Antibody Fv design against a Vibrio transport-associated OB type 2 domain

The binder, an antibody Fv, covers a face of strands and adjoining loops on a transport-associated OB type 2 domain-containing protein from Vibrio. This surface mixes aromatic and aliphatic side chains with a few charged ones. All structures and binding changes here are computed predictions, not laboratory measurements.

Target sequence: MPSFPKTSHSWTVISPRLGLKVIDKSLLEAKQTGVPHDIWNDLFPNLTLETGEKITWSALSINNEEKSIVIEVTKSGRARVNHLPISSNLNIGDTIAFYFGDGLIKIFEWQ

Starting binder: VH: QITLKESGPTLVKPTQTLTLTCTFSGFSLNSYVIEISWIRQPPGKALEWLASINKRDIKYYNPSLKSRLTVTKDTSKNQVVLTMTNMDPVDTATYYCARTYGFTIDYWGQGTLVTVSS VL: DIQMTQSPSSLSTSVGDRVTITCRASQDIVFLLAWYQQKPGKAPKLLIYDASKLQSGVASRFSGSGSGTDFTFTISSLQPEDVATYFCQQYFYYPYTFGQGTKLEIK

Modelled complex:
């Protein structure tokens, strides 16, 4: 069995499909986050994207508001999630939780 | 108004295949936040989740029953169909279809009692 | 599978009393838990989602709290129309599973 929690860059994977992300400038201002390759299958167990591929999913914000998001692997092989419904009321350095369903990411405050 | 209604046989014999249809209105399967789920409740017992299906035809099954369950949809008719093979008297239950929004079940059908008996 | 254990199995109390029902998950589900009300012969109704958030149109006397494995559902002042079975459900990991229910009656 994989051992959790598992830390990679600013992510901590608590269990399959559940990641904690330390809020950085890119997440707060650009509404995007990279997803390190070593935790990809932990968070997206049923999603495989080829280099250059994009897919549209949904996300629910902390306020339960739906937004369309884009998951991609760039030409350089970087995996990331774009257009995240992140509130500007959050602070850099705080931790936010992401639950990864199939086709849907739920975002919520971590306590 | 959001409604869901289960239809199908109320009596089946052991070993037969149960087919139930969920017809829903007031919404469509047009976003990943929405799924149709099937849940059953044996008389006097806990609810048991059976299956879910989303707009992209991604299907989730209770692993204990996966070999017996099939869920399909017809989005043009706002219908989802549950098929459960090899019915046994222990499968006697009220069967519900329900709407799942953001992983929680926010609307339930009225349910249909299915009795499995010789 | 994540087992959900409710306590108590049944409860009889008076109108106006505070009611507390607990739910324990066999593993950490963060707060991905809902509470439902089921009146006899009727389909369940969602009251609380994400452990503590009140569903739209639900009376404010209903509340929920907890995270991890231990969760509490509270009715601040019991009303006659609250006679029902209450149960929790986790949606952290498939299969989604339900507590066995707590039957609430009025003395």
């Amino acid at each position: 069995m994989p051992s959790f929690p598992k830390t990679s860059h600013s992510w901590t994977v608590i269990s399959p499909r559940l990641g904690l992300k330390v809020i950085d400038k890119s997440l707060l201002e650009a509404k995007q986050t990279g997803v390190p390759h070593d935790i990809w299958n932990d968070l997206f167990p049923n999603l495989t994207l080829e280099t250059g591929e994009k897919i549209t999913w949904s996300a629910l914000s902390i306020n339960n508001e739906e937004k369309s998001i884009v998951i991609e692997v760039t030409k350089s092989g970087r995996a990331r999630v774009n257009h995240l419904p992140i509130s500007s009321n959050l602070n850099i350095g705080d931790t936010i939780a992401f639950y990864f369903g199939d086709g849907l990411i739920k975002i919520f405050e971590w306590q | 108004q959001i409604t869901l209604k289960e239809s199908g046989p109320t009596l089946v014999k052991p070993t037969q295949t149960l087919t139930l249809t969920c017809t829903f209105s007031g919404f469509s399967l047009n976003s990943y936040v929405i799924e149709i789920s099937w849940i059953r409740q044996p008389p006097g017992k806990a609810l048991e989740w059976l299956a879910s299906i989303n707009k992209r035809d991604i299907k989730y099954y209770n692993p204990s029953l996966k070999s017996r369950l099939t869920v399909t949809k017809d989005t043009s008719k706002n219908q989802v169909v549950l098929t459960m093979t090899n019915m046994d008297p222990v499968d006697t239950a009220t069967y519900y279809c329900a709407r799942t929004y953001g992983f929680t079940i926010d609307y339930w059908g009225q349910g249909t009692l299915v009795t499995v008996s010789s | 599978d994540i087992q959900m254990t409710q306590s108590p199995s049944s409860l009889s109390t008076s109108v106006g009393d505070r009611v507390t029902i607990t739910c324990r998950a066999s593993q950490d589900i963060v707060f991905l838990l809902a509470w439902y009300q089921q009146k006899p012969g009727k389909a369940p109704k969602l009251l609380i989602y994400d452990a503590s958030k009140l569903q739209s149109g639900v009376a404010s006397r209903f509340s929920g709290s907890g995270s991890g494995t231990d969760f509490t559902f509270t009715i601040s002042s019991l009303q006659p129309e609250d006679v029902a079975t209450y149960f929790c459900q986790q949606y952290f990991y498939y299969p989604y599973t339900f507590g066995q229910g707590t039957k609430l009656e009025i003395k």

Numbering is sequential along each chain and follows no antibody scheme. Binder residues are marked heavy or light; all others are the target's.

1. The first mutant combines heavy Y60I with light F31L and L32H. Originally, heavy Tyr60 hydrogen-bonds to target Asp102, light Phe31 rests against Phe108, and light Leu32 meets Tyr99 and Lys106. The takeaway is that predicted binding deteriorates sharply, so the starting design remains the running best. No reliable pose emerges, though losing a hydrogen bond while disturbing hydrophobic contacts is a plausible cause.

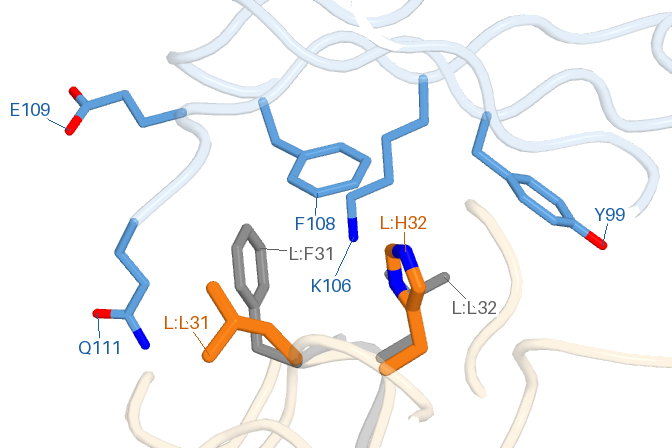
Light L32H and F31L near target Tyr99, Lys106 and Phe108, with old side chains gray, new ones orange and target residues blue. Each close-up shows one of several predicted models, with close polar atoms joined by dashes; the text counts only contacts that most of the models share.

2. Heavy F103M replaces a CDR-H3 ring nestled among target Tyr99, Gly101, Leu104 and Lys106, while light D50E lengthens an acid salt-bridged to Lys106. The outcome is a strongly destabilized complex in the prediction, and the pair is dropped. The binder cannot be placed with confidence; the more flexible side chains may fit poorly around Lys106.

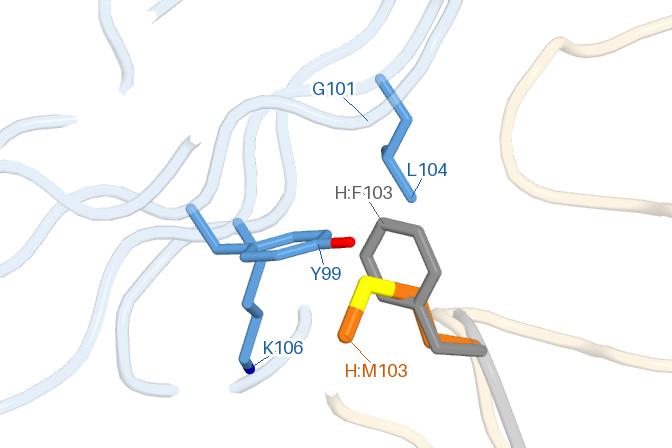
Heavy F103M among target Tyr99, Gly101, Leu104 and Lys106.

3. Heavy Y60H changes a hydrogen-bond partner of target Asp102, and light F92L replaces a CDR-L3 ring lying against Ser15, Leu18 and Tyr99. The call is that predicted binding is up, making this the running best. Heavy His60 keeps the bond to Asp102, and light Leu92 keeps its packing and backbone bond with Tyr99. New hydrogen bonds join heavy Asn54 to the Asp102 backbone and light Tyr93 to Ser15, although light Leu32 leaves Tyr99. The smaller side chains may let their neighbors settle closer.

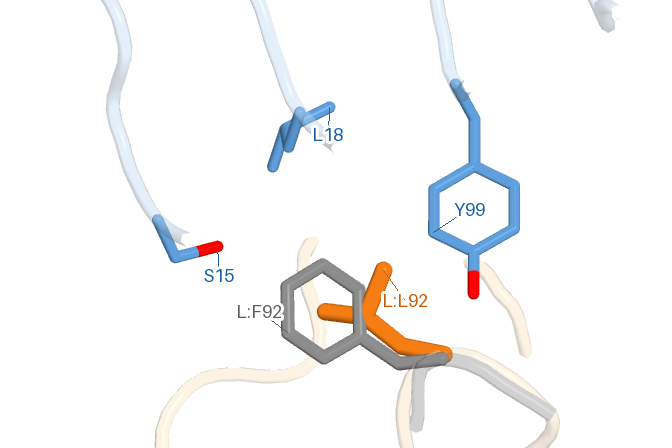
Light F92L beside target Ser15, Leu18 and Tyr99.

4. Light Y49K alters a framework residue that grazes target Asn64, and light D50Y removes the salt bridge to Lys106. The takeaway for this pair is that modelled binding holds roughly steady, so the running best stays. Light Tyr50 lies against Lys106 and Phe108, and CDR-L1 gains contact with Ile14, Leu18 and Trp110. This added packing may offset the salt bridge and other lost contacts.

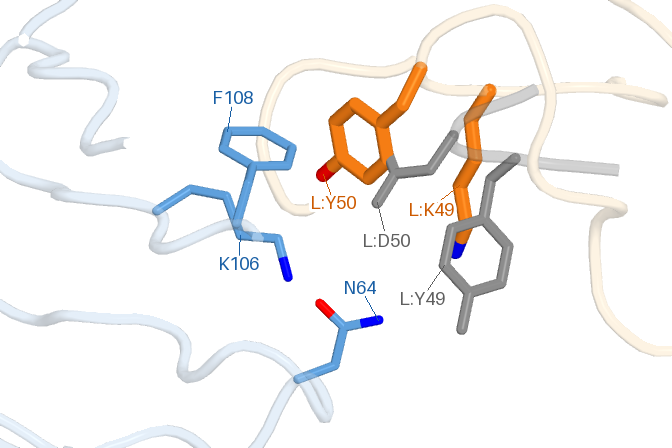
Light D50Y and Y49K near target Asn64, Lys106 and Phe108.

5. Heavy S31P, Y32N, I58K and F103N come together. Beforehand, heavy Ser31 hydrogen-bonds to target Glu66, heavy Tyr32 contacts Trp57 and Gly103, heavy Ile58 touches Asp102, and heavy Phe103 sits by Tyr99 and Leu104. The predicted outcome is a much less stable complex, and the set is discarded. With no trustworthy pose, the loss of both rings is only one possible explanation.

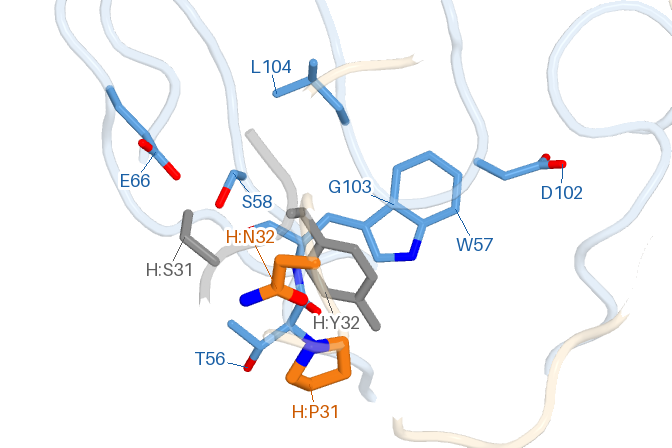
Heavy Y32N and S31P near target Trp57, Glu66 and Gly103.

6. Light L92I reshapes the leucine against target Tyr99, and light Y93F removes the hydroxyl from a residue hydrogen-bonded to Ser15. Here the call is that computed binding is about flat, and neither is kept. Light Ile92 holds the same Tyr99 contacts, while light Phe93 touches Ser15 without the hydrogen bond, suggesting that this bond contributes little.

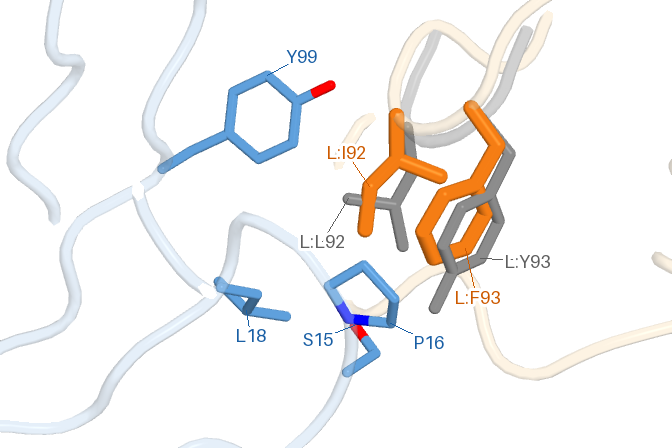
Light L92I and Y93F beside target Ser15, Pro16, Leu18 and Tyr99.

7. Heavy S31G removes the side chain bonded to target Glu66, and heavy G102E adds an acid where glycine only brushes Leu60 and Leu104. The takeaway is that expected binding deteriorates greatly, leaving the running best in place. No dependable pose results. Glutamate may be crowded beside the leucines or repelled by Glu66, and the new glycine could loosen CDR-H1.

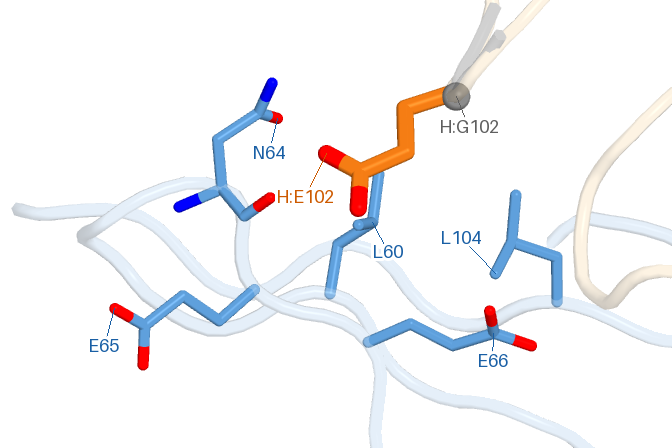
Heavy G102E laid onto the earlier design's pose, near target Leu60, Glu66 and Leu104.

8. Heavy Y32D replaces the ring against target Trp57 and Gly103, and light L92I returns beside Tyr99. In outcome, the pair stabilizes the modelled complex and joins the running best. Heavy Asp32 hydrogen-bonds to the side chain and backbone of Ser58, while heavy Arg56 now reaches Trp57 and the Thr56 backbone. Light Ile92 changes no contacts, so the new polar network is the likelier cause, though neither substitution is tested alone.

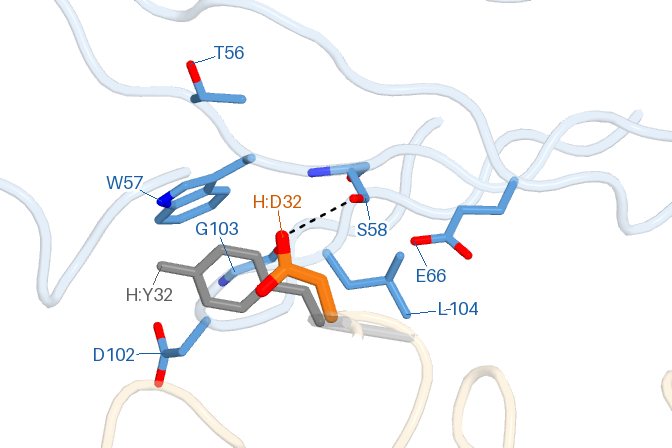
Heavy Y32D near target Thr56, Trp57, Ser58 and Gly103.

9. Heavy D32T and R56N change the partners of target Ser58, Thr56 and Trp57, while heavy G102Y enlarges the glycine skimming Leu60 and Leu104. The call is that predicted binding is far down, and none is retained. The pose is uncertain, but the substitutions may both dismantle the polar network and crowd CDR-H3.

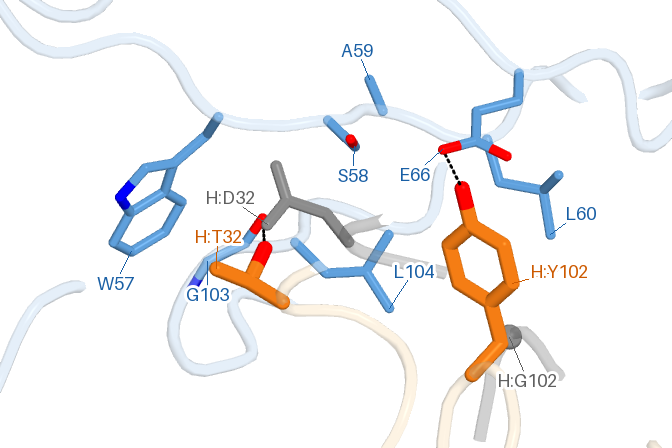
Heavy D32T and G102Y near target Ser58, Leu60 and Leu104.

10. This mutant carries heavy D32E and V33D with light L32I and Y93F. Heavy Asp32 bonds to target Ser58, and heavy Val33 touches Leu60, Glu66 and Leu104; light Leu32 lies by Tyr99 and Lys106, and light Tyr93 bonds to Ser15. The takeaway is a steep deterioration in computed binding, so the running best stands. No clear pose is available, but an extra acid near Glu66 could be repelled.

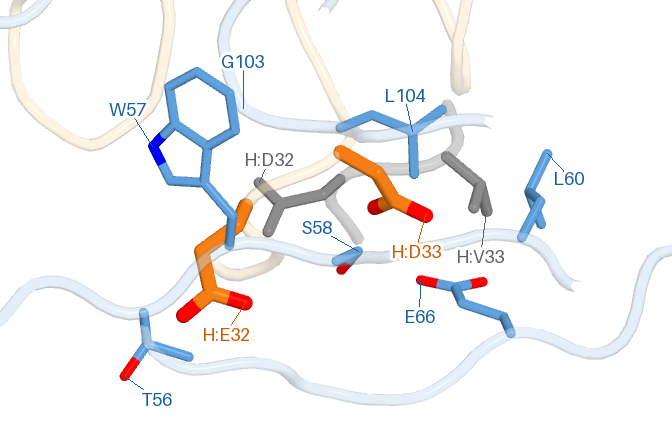
Heavy D32E and V33D near target Ser58, Leu60 and Glu66.

11. Heavy R56S, Y101I and F103L shrink, respectively, the arginine at target Thr56 and Trp57, a tyrosine grazing Leu60 and Asn64, and the ring by Tyr99 and Leu104. The outcome is a large predicted destabilization, and the set is dropped. The binder has no convincing placement, perhaps because smaller side chains leave gaps at the interface.

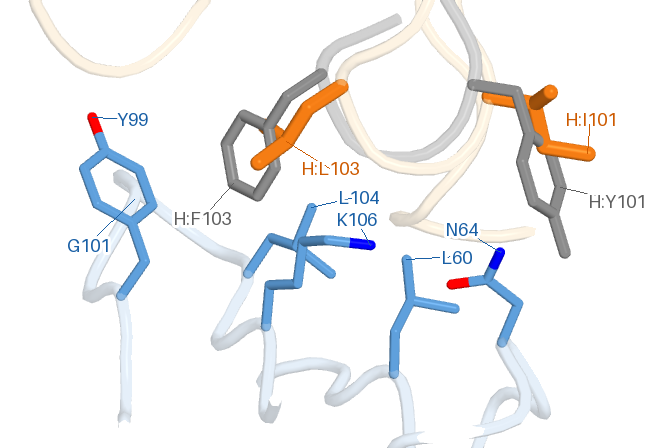
Heavy F103L and Y101I near target Leu60, Asn64, Tyr99 and Leu104.

12. Heavy V33K and T104I accompany light I29V and I92L. Heavy Val33 contacts target Leu60, Glu66 and Leu104, light Ile92 contacts Tyr99, and the other two have no consistent partner. The call is that modelled binding is up, and all four enter the running best. Heavy Lys33 stays against Leu60 and forms a salt bridge with Glu66, light Leu92 reaches Leu18, and heavy Ile104 brushes Lys106. The backbones of heavy Asp32 and heavy Gly102 gain bonds to Glu66 and Lys106, respectively, while bonds to Ser15 and the Ser58 backbone disappear. Lysine may help by tempering repulsion between heavy Asp32 and the now nearby Glu66.

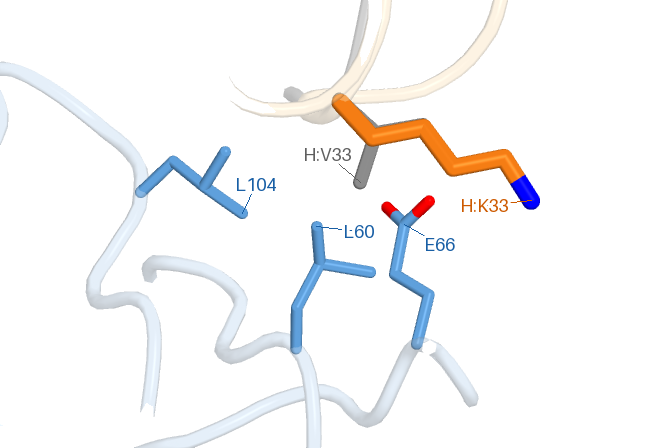
Heavy V33K beside target Leu60, Glu66 and Leu104.

13. Heavy S31K replaces the serine bonded to target Glu66, while heavy T100I and light Y94W change residues without lasting target contact. The computed outcome is a more stable complex, which becomes the running best. Light Trp94 leans on Arg17, heavy Lys31 on Glu66 and heavy Asp32 on Leu104; heavy Ile100 still lacks a partner. Heavy Lys33 trades its salt bridge for a backbone bond to Glu66. A broad ring against arginine and more positive charge near glutamate could both contribute.

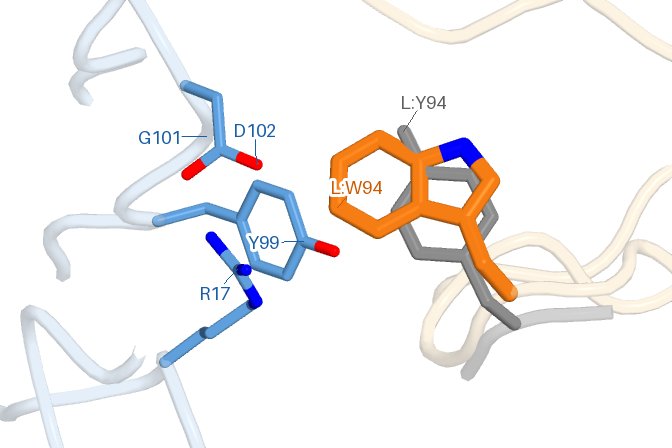
Light Y94W near target Arg17, Tyr99 and Asp102.

14. Heavy R56Y, H60D, I100L and F103Q are combined. Heavy Arg56 engages target Thr56 and Trp57, heavy His60 bonds to Asp102, heavy Ile100 has no persistent contact, and heavy Phe103 sits by Tyr99 and Leu104. The takeaway is that predicted binding deteriorates severely, and nothing is carried forward. Without a reliable pose, repulsion from Asp102 and lost aromatic packing remain conjectures.

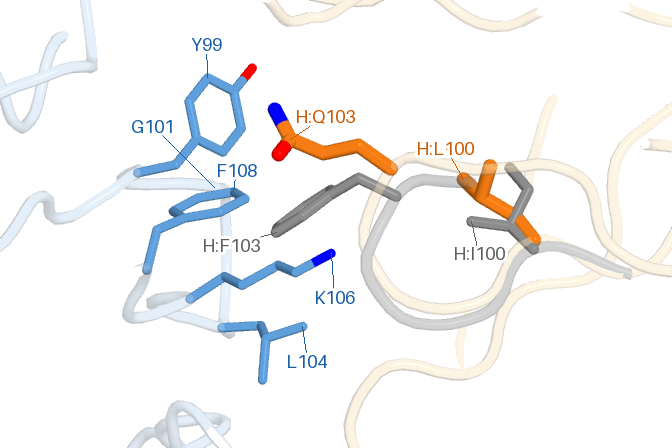
Heavy F103Q and I100L laid onto the earlier design's pose, near target Tyr99, Leu104 and Lys106.

15. Heavy K31S and light W94Y restore the starting residues at positions touching target Glu66 and Arg17, while heavy D32N neutralizes the aspartate at Ser58, Glu66 and Leu104. The call is that expected binding is far down, so the running best is unchanged. The pose shifts: heavy Asn32 rests on Gly103 without the Ser58 bond, heavy Ser31 only grazes Glu66, and packing with Arg17 and Trp57 is lost. Heavy Lys33 regains its salt bridge, which apparently cannot make up for these losses.

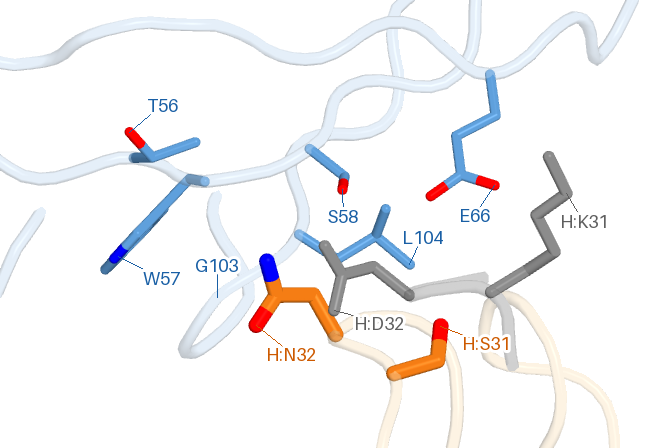
Heavy D32N and K31S near target Ser58, Glu66 and Gly103.

The best design overall is mutant 13, predicted to bind far better than the start and with a confidently modelled interface. It carries heavy S31K, Y32D, V33K, Y60H, T100I and T104I, plus light I29V, F92L and Y94W.

Final binder: VH: QITLKESGPTLVKPTQTLTLTCTFSGFSLNKDKIEISWIRQPPGKALEWLASINKRDIKHYNPSLKSRLTVTKDTSKNQVVLTMTNMDPVDTATYYCARIYGFIIDYWGQGTLVTVSS VL: DIQMTQSPSSLSTSVGDRVTITCRASQDVVFLLAWYQQKPGKAPKLLIYDASKLQSGVASRFSGSGSGTDFTFTISSLQPEDVATYFCQQYLYWPYTFGQGTKLEIK

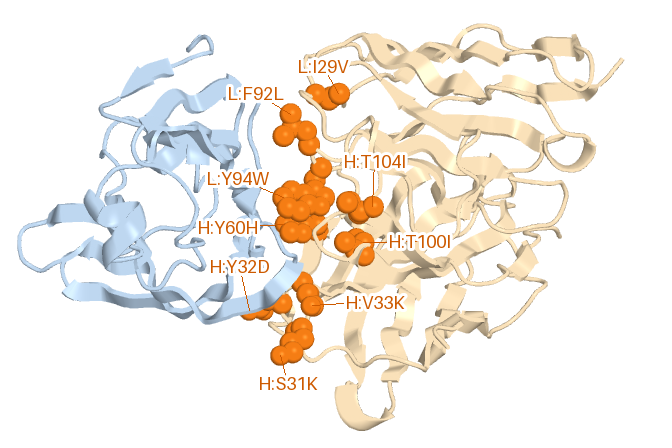
The whole final complex, with the target pale blue, the binder pale orange and side chains that differ from the start as orange spheres.

Because substitutions always come in groups, the target's preferences at single positions are inferences. In the heavy chain, the predictions favor phenylalanine at 103 against target Tyr99, Gly101, Leu104 and Lys106, with glycine at heavy 102 offering its backbone to Lys106. They favor a short acid at heavy 32 for Ser58, flanked by lysines near Glu66, along with arginine at heavy 56 for Thr56 and Trp57 and hydrogen-bond donors at heavy 54 and 60 for Asp102.

In the light chain, they favor hydrophobic side chains at 30 to 32 and 92 over target Ile14, Leu18, Tyr99, Phe108 and Trp110, and tryptophan at light 94 against Arg17. Light 49, 50 and 93 appear to tolerate some change. The predictions disfavor combinations that remove the ring of heavy Phe103, enlarge heavy Gly102, replace heavy Asp32, or put acids at heavy 33 or 60, opposite target Glu66 and Asp102.